User: The target is a DUF411 domain-containing protein from Pseudomonadota, possibly just one domain of it.

Target sequence: MNLAHRLLPTLALLLPLGLAACVQEPATDTAAAPEAVAAPAPSIQAASALPRLIVHKTPWCGCCTAWAEQAEAAGFAVELRDAEDLNPIKHALGVPASQASCHTAEVEGYFVEGHVPFEDIKRLLAERPAARGIAVPGMPLGSPGMEAGVRHSYNVNLVAEDGSISEYAHHPGDAH

Starting 64-residue minibinder: DRRRDDRLLRRMQDLFRRLFARGFDDDGARAFKRELREEFSGPERDEFFRRNRDLFRRYFPFLL

This is the structural model for those sequences.
């Protein structure tokens, strides 16, 4: 294999000098476990944390808070920002009115509108489409932060740069 | 009745969708509370709200 190319020209000129060198303390000072002991600074970075997720919500929105808590449990670095009026934030982020929900989040240049499942956010961040963001309009029962005894079907929608809307994911509800 | 509760929950979700599409602020919340009471008037509404009071307290305390 390639390792067989370890042909080292080990042939050095041998000058066998005085055997009179005393080897009195060969193991005491020369060894010293010096570098190995000082090397292991295990400052492993806080690795693989999901990115910062800014969540804009009204102060009184319980389901928005529940969604944000679940986002933090999923590993996002969550920052909550209360606002009395989300309309300017939705407008600035390019959230279409038809896609609006009770809270608006931002992650890595994308908006995440409403009760989006966290696996769909992770997919968004892995795929990095040319898009404004993803949305779950309204507050579908059974979506994250809207857990109830019933689950309704809903879509996660992708909002393209031009504002056009397509299905990103489908989440089925309970059978009838 | 679970089916009746599910129909009422779906109607409420449709109201939320319409509210958010119009824009959601303090005036919108007050108008929504009025619209919800008007849309769900009647004896079945009172039983629905009673059976689901914990859901409303948890997620929609402004309706109480």
């Amino acid at each position: 294999m390639n390792l067989a190319h370890r042909l080292l020209p080990t042939l050095a000129l041998l000058l066998p000098l005085g055997l009179a060198a005393c080897v009195q303390e060969p193991a005491t000072d020369t060894a010293a476990a010096p570098e190995a002991v000082a090397a292991p600074a295990p400052s492993i970075q806080a690795a693989s944390a999901l990115p910062r997720l800014i969540v804009h919500k009204t102060p009184w929105c319980g389901c928005c808070t529940a969604w944000a808590e679940q986002a933090e449990a999923a590993g996002f670095a969550v920052e909550l920002r209360d606002a009395e009026d989300l309309n300017p934030i939705k407008h600035a982020l390019g959230v279409p009115a038809s896609q609006a929900s009770c809270h608006t989040a931002e992650v890595e240049g994308y908006f995440v509108e409403g009760h989006v499942p966290f696996e769909d956010i992770k997919r968004l961040l892995a795929e990095r489409p040319a898009a404004r963001g993803i949305a779950v309009p309204g507050m579908p029962l059974g979506s994250p932060g809207m857990e109830a005894g019933v689950r309704h079907s809903y879509n996660v929608n992708l909002v393209a740069e031009d504002g056009s809307i397509s299905e990103y994911a489908h989440h089925p509800g309970d059978a009838h | 009745d679970r089916r009746r509760d599910d129909r009422l929950l779906r109607r409420m979700q449709d109201l939320f969708r319409r509210l958010f599409a119009r824009g959601f602020d303090d005036d919108g919340a007050r108008a929504f509370k009025r619209e919800l009471r008007e849309e769900f008037s009647g004896p079945e509404r009172d039983e629905f709200f009673r059976r689901n009071r914990d859901l409303f307290r948890r997620y929609f305390p402004f309706l109480l």

What is the site like?

Expert: It is mostly loops, where the target offers nonpolar Trp60, Met139, Leu141 and Met146, plus His152 and backbone groups for hydrogen bonding. All structures and outcomes here are computed predictions, not measurements.

User: Binder Phe16, in helix 1, rests against target Met139. Does Phe16Tyr leave affinity intact?

Expert: No, predicted affinity drops. The mutant has no reliable placement; perhaps the added hydroxyl lacks room.

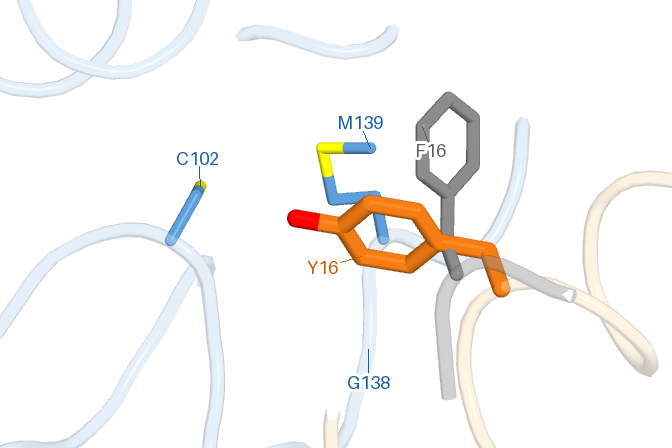
Phe16Tyr near target Cys102, Gly138 and Met139, with the old side chain gray, the new orange and target residues blue. Each close-up shows one of several predicted models, with close polar atoms joined by dashes; the text follows the consensus of the predictions, so the two can differ.

User: In helix 1, Asp6 hydrogen-bonds to target His152, and Ala21 grazes target Ala97 and Ala100. With Asp6Ser and Ala21Leu, is the complex more or less stable?

Expert: Less stable, as modelled, with an uncertain binding position. A lost hydrogen bond or crowding by leucine could be responsible.

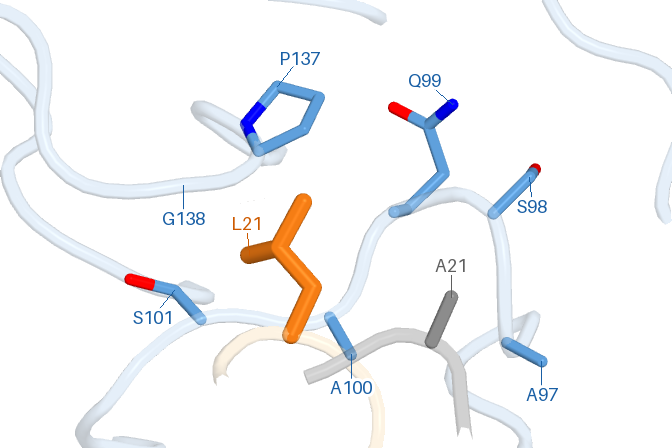
Ala21Leu overlaid on the earlier pose, near target Ala97 and Ala100.

User: Tyr59 in helix 3 touches target Cys63, Gly145 and Met146; loop residue Phe60 touches target Met139 and Met146. Do Tyr59Thr and Phe60Tyr reduce the binder's hold?

Expert: No, the predicted hold becomes firmer, and both carry forward. Thr59 keeps target Cys63 and Met146, while Tyr60 meets target Trp60 and Met139. Binder Asp26 and Ala29 also gain contact with Trp60, and Asp25 with target Asp85. The interface may settle differently, but neither change is isolated.

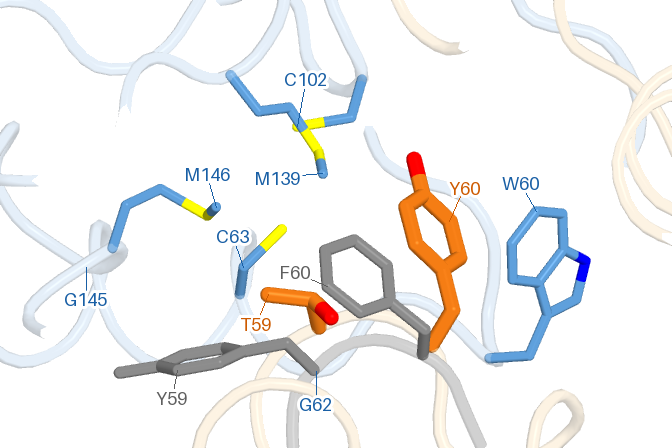
Tyr59Thr and Phe60Tyr near target Trp60, Cys63, Met139 and Met146.

User: The binder's loop residue Phe24 lies against target Trp60. Tell me whether Phe24Leu binds better or worse than the best design so far.

Expert: Neither; predicted binding is about equal, and Phe24 stays. Leucine still touches Trp60, though binder Asp26 loses its hydrogen bond there. Nonpolar contact may suffice without a ring.

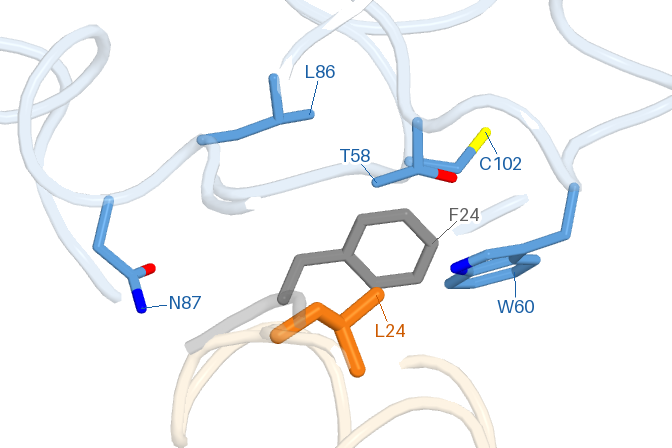
Phe24Leu near target Trp60, Leu86 and Asn87.

User: Gln13 in helix 1 hydrogen-bonds to the backbone of target Met139. Good or bad for binding: Gln13Glu?

Expert: Good, by prediction, and it is kept. Glu13 nestles against target Pro140, Leu141 and His152, hydrogen-bonding to His152 and the Leu141 backbone. Glutamate has glutamine's reach but accepts hydrogen bonds through both terminal oxygens, which probably suits these donors.

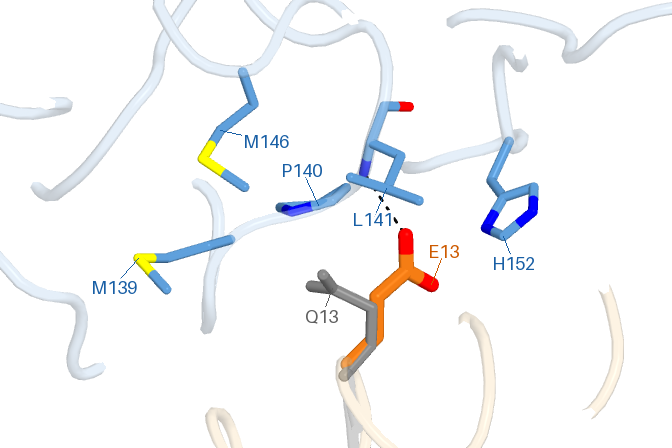
Gln13Glu near target Pro140, Leu141 and His152.

User: Phe16 touches target Met139, while Phe20, a turn along, covers target Ala100, Ser101, Cys102, Gly138 and Met139. Do Phe16Leu and Phe20Glu leave affinity intact?

Expert: No, predicted affinity drops sharply, and no dependable complex emerges. Burying a charge where the Phe20 ring sat is a plausible cause, though Leu16 may contribute.

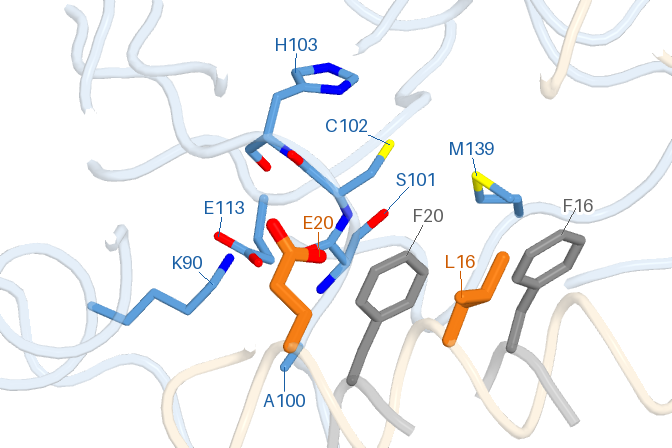
Phe20Glu and Phe16Leu overlaid on the earlier pose, near target Ala100, Cys102 and Met139.

User: Loop residue Asp25 brushes target Asp85 and Asn87; Thr59 touches target Cys63 and Met146. Would Asp25Asn with Thr59Leu make the complex more or less stable?

Expert: More stable in the prediction, so both stay. Asn25 has no lasting contact, while Leu59 and Tyr60 meet target Met146. Binder Leu55, Arg58 and Tyr60 lose target Leu141, Cys63 and Trp60, respectively. Leucine may suit the greasy methionine, or removing a charge near Asp85 may ease repulsion.

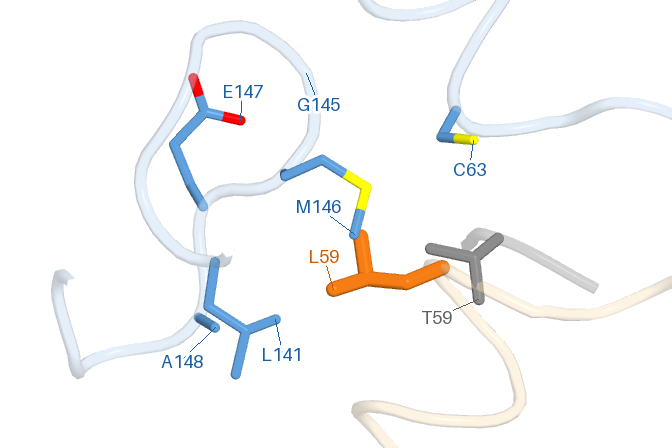
Thr59Leu near target Cys63 and Met146.

User: Arg10 in helix 1 touches target His152, Phe20 covers the patch around target Cys102, and loop residue Gly23 skims target Asn87. Do Arg10His, Phe20Gly and Gly23His weaken the hold?

Expert: Yes, the predicted hold is greatly reduced. His10 keeps target His152, but Gly20 only grazes target Ala97 and Ala100, and His23 finds no steady partner. Losing the ring probably outweighs new contacts by binder Ala21 and Phe24, and glycine may loosen the helix.

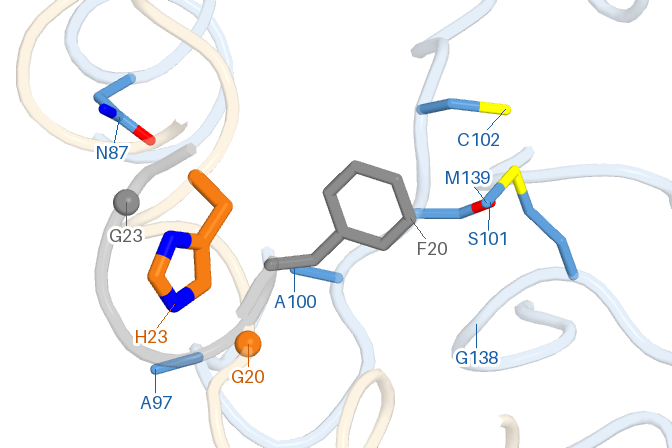
Phe20Gly and Gly23His near target Asn87, Ala100 and Cys102.

User: Glu13 hydrogen-bonds to target Leu141 and His152. Tell me whether Glu13Phe binds better or worse.

Expert: Far worse, as computed, with no trustworthy placement. Phenylalanine cannot make either bond, which likely explains the loss.

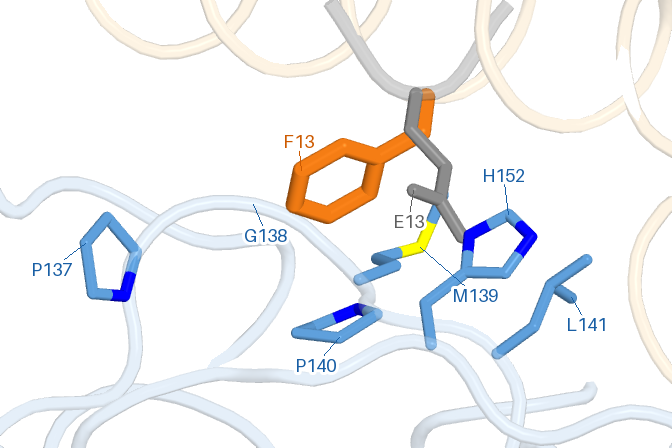
Glu13Phe near target Pro140, Leu141 and His152.

User: In the best design so far, Phe16 still touches target Met139. Good or bad in this setting: Phe16Tyr?

Expert: Very bad for predicted binding. The mutant cannot be placed confidently, suggesting that a hydroxyl on the ring's tip fits poorly here.

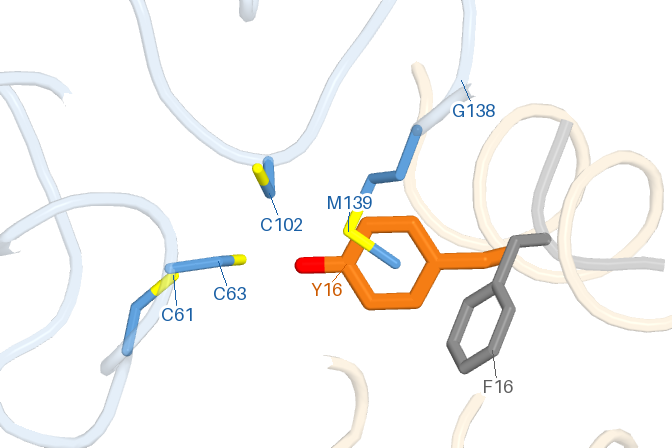
Phe16Tyr overlaid on the earlier pose, near target Cys61, Cys63, Cys102 and Met139.

User: Asp6 bonds to target His152, and Leu9, also in helix 1, leans on target Leu141. Do Asp6Val and Leu9Ser preserve affinity?

Expert: No, predicted affinity falls steeply. Val6 touches target His176 and Ser9 bonds to His152, but binder Glu13 loses its packing against Leu141. The new bond may not repay the lost nonpolar cover.

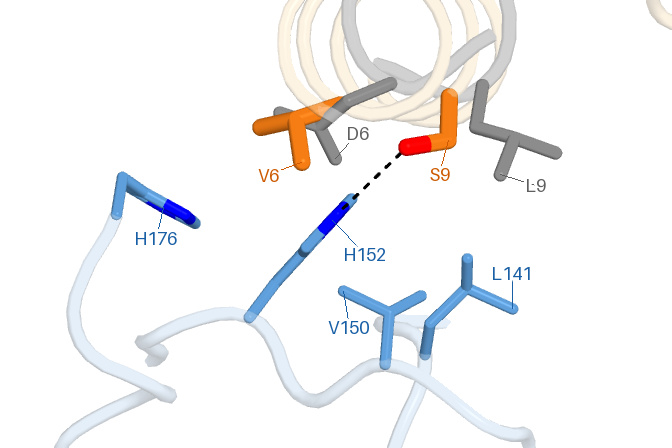
Asp6Val and Leu9Ser near target Leu141, His152 and His176.

User: Glu13 engages target Pro140, Leu141 and His152; Leu59 touches target Met146. Would reverting them, Glu13Gln and Leu59Tyr, make the complex more or less stable?

Expert: Much less stable, as modelled. Both resume their starting contacts, and binder Arg58 loses its bond to the backbone of target Glu147. Giving up glutamate's bonds probably matters, given the earlier Gln13Glu result; tyrosine's share is unclear.

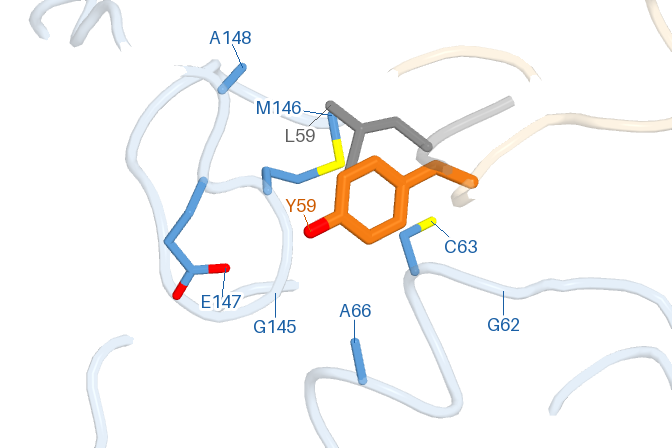
Leu59Tyr near target Cys63, Gly145 and Met146.

User: Phe16 contacts target Met139, while Ala29 in helix 2 has no steady target partner. Do Phe16Thr and Ala29Leu loosen the hold?

Expert: No, the predicted hold is firmer, and both are kept. Thr16 still touches Met139, and Leu29 remains unengaged. Binder Arg17 gains target Gly138, while Tyr60 loses target Met146. A smaller residue 16 may let helix 1 settle better, or leucine may stabilize helix 2.

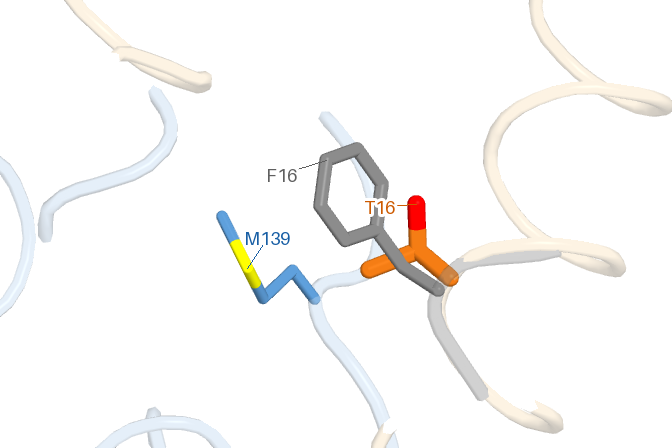
Phe16Thr beside target Met139.

User: Asp6 and Glu13 both bond to target His152, and loop residue Phe62 touches target Trp60 and Met139. Tell me whether Asp6Gly, Glu13Lys and Phe62Met leave binding better or worse.

Expert: Far worse in the prediction, with no credible docking. Lysine cannot accept glutamate's hydrogen bonds, making it a likely but unproven cause.

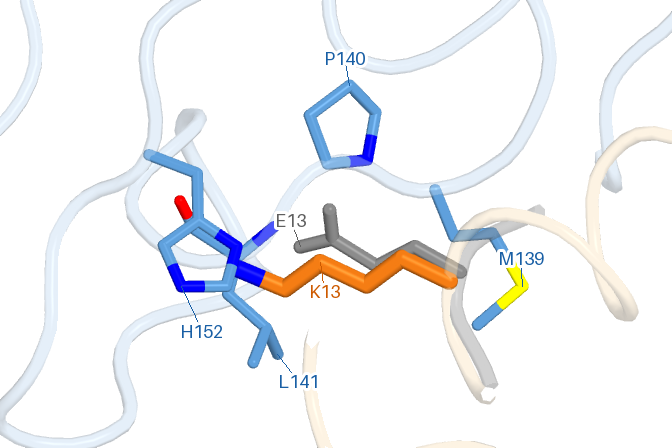
Glu13Lys overlaid on the earlier pose, near target Leu141 and His152.

User: Phe20 covers target Ala100, Ser101, Cys102 and Met139; Leu59 meets target Met146. Good or bad: Phe20Lys with Leu59Phe?

Expert: Very bad, as computed, and the binding position is unresolved. Charged, flexible lysine probably replaces the ring poorly, though Phe59 could also crowd its site.

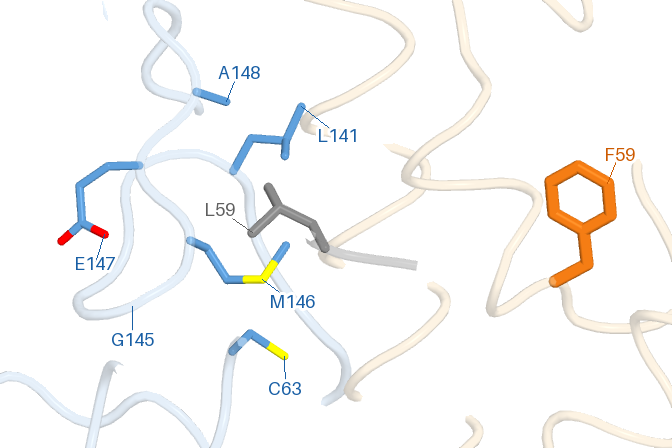
Leu59Phe overlaid on the earlier pose, near target Cys63 and Met146.

User: Glu13 bonds to target Leu141 and His152, Ala21 brushes target Ala97 and Ala100, and Phe62 touches target Trp60 and Met139. Does affinity survive Glu13Tyr, Ala21Phe and Phe62Ile?

Expert: No, predicted affinity drops heavily, leaving no reliable arrangement. Losing glutamate's bonds is again a plausible reason, possibly compounded by bulk at binder position 21.

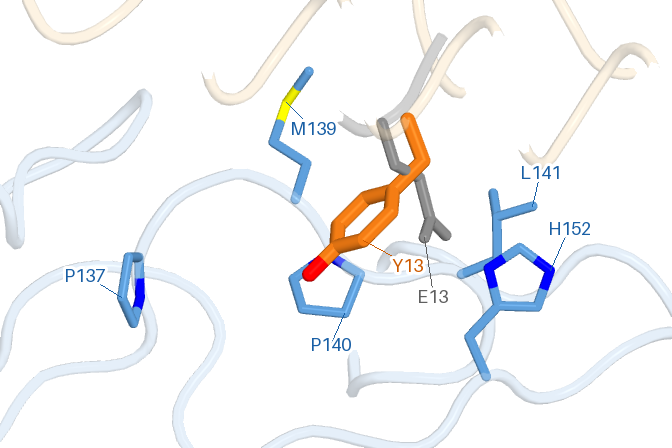
Glu13Tyr near target Pro140, Leu141 and His152.

User: Arg45 and Phe56 in helix 3 lack steady target contacts; Phe62 lies against target Trp60 and Met139. With Arg45Gly, Phe56Leu and Phe62Trp, is the complex more or less stable?

Expert: More stable, by prediction, and all three carry forward. Of these, only Trp62 touches the target, keeping the same partners, while binder Tyr60 loses Met139. The broader ring may cover them better, but the other changes could act through the fold.

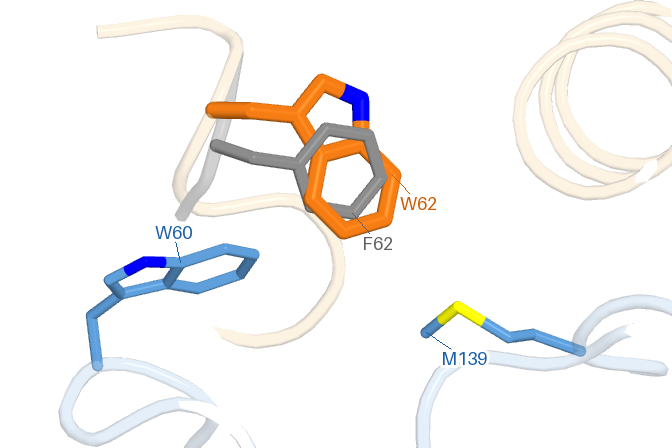
Phe62Trp beside target Trp60 and Met139.

User: Leu9 touches target Leu141, and Leu55 in helix 3 touches target Ala148. Do Leu9Lys and Leu55Ala reduce the hold?

Expert: No, the predicted hold is about the same, and neither is kept. Lys9 still meets Leu141, perhaps through its hydrocarbon stem. Ala55 loses contact, while binder Tyr60 regains target Met139.

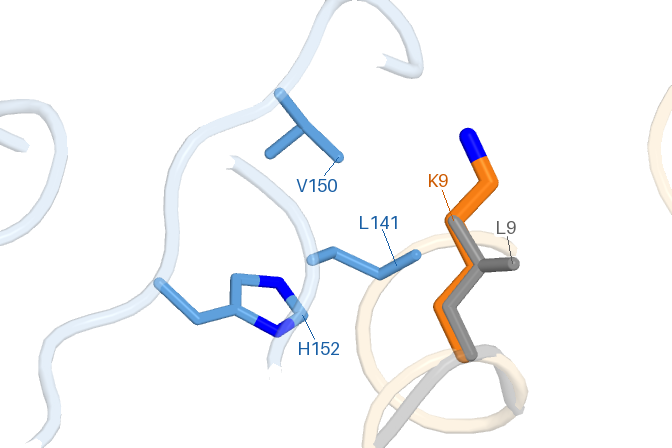
Leu9Lys near target Leu141, Val150 and His152.

User: Glu13 bonds to target Leu141 and His152, Gly23's backbone bonds to target Asn87, and Phe24 touches target Trp60. Tell me whether Glu13Asp, Gly23Ser and Phe24Trp bind better or worse.

Expert: Far worse, as modelled. Asp13 bonds instead to the backbone of target Met139, Ser23 only skims Asn87, and Trp24 shifts to target Leu86, Lys90, Ala100 and Ser101. Binder Pro61 also loses Trp60. Aspartate may be too short, and uncovering Trp60 may add to the cost.

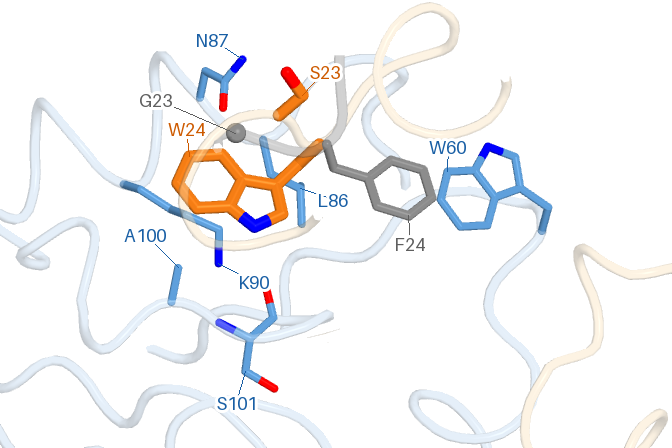
Phe24Trp and Gly23Ser near target Trp60, Leu86, Asn87 and Lys90.

User: Which design is best overall?

Expert: The one combining Gln13Glu, Phe16Thr, Asp25Asn, Ala29Leu, Arg45Gly, Phe56Leu, Tyr59Leu, Phe60Tyr and Phe62Trp. It is predicted to bind far better than the start, with a confidently modelled interface.

Its sequence: DRRRDDRLLRRMEDLTRRLFARGFNDDGLRAFKRELREEFSGPEGDEFFRRNRDLLRRLYPWLL

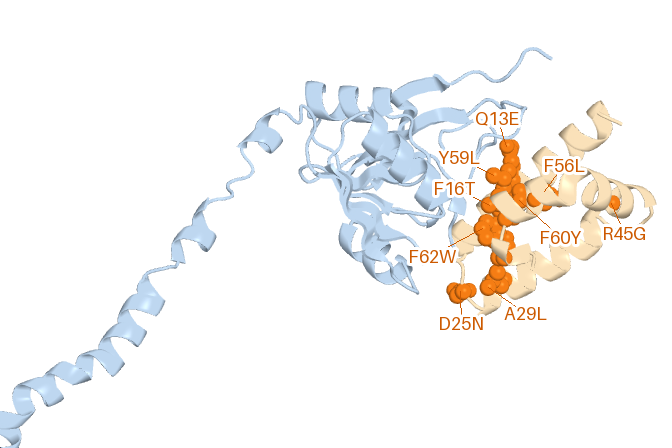
The final complex, with the target pale blue, the binder pale orange and side chains that differ from the start as orange spheres.

User: What does this target want from a binder?

Expert: The predictions most clearly favor glutamate at binder position 13, bonding to target His152 and the Leu141 backbone. They also favor Phe20 over the target's Ala100 to Cys102 stretch, although its replacements always come with other changes.

Around those, they favor nonpolar contact: phenylalanine or leucine at 24 against target Trp60, leucine at 59 against target Met146, and a large aromatic at 62 across target Trp60 and Met139. Position 9 seems to need a hydrocarbon stretch against target Leu141, Asp6 supplies another bond to His152, and compact threonine fits at 16. Most of these preferences rest on combined changes.

They argue against replacing Glu13, placing tyrosine at 16 and, less certainly, putting glycine or a charge at 20 or bulk at 21.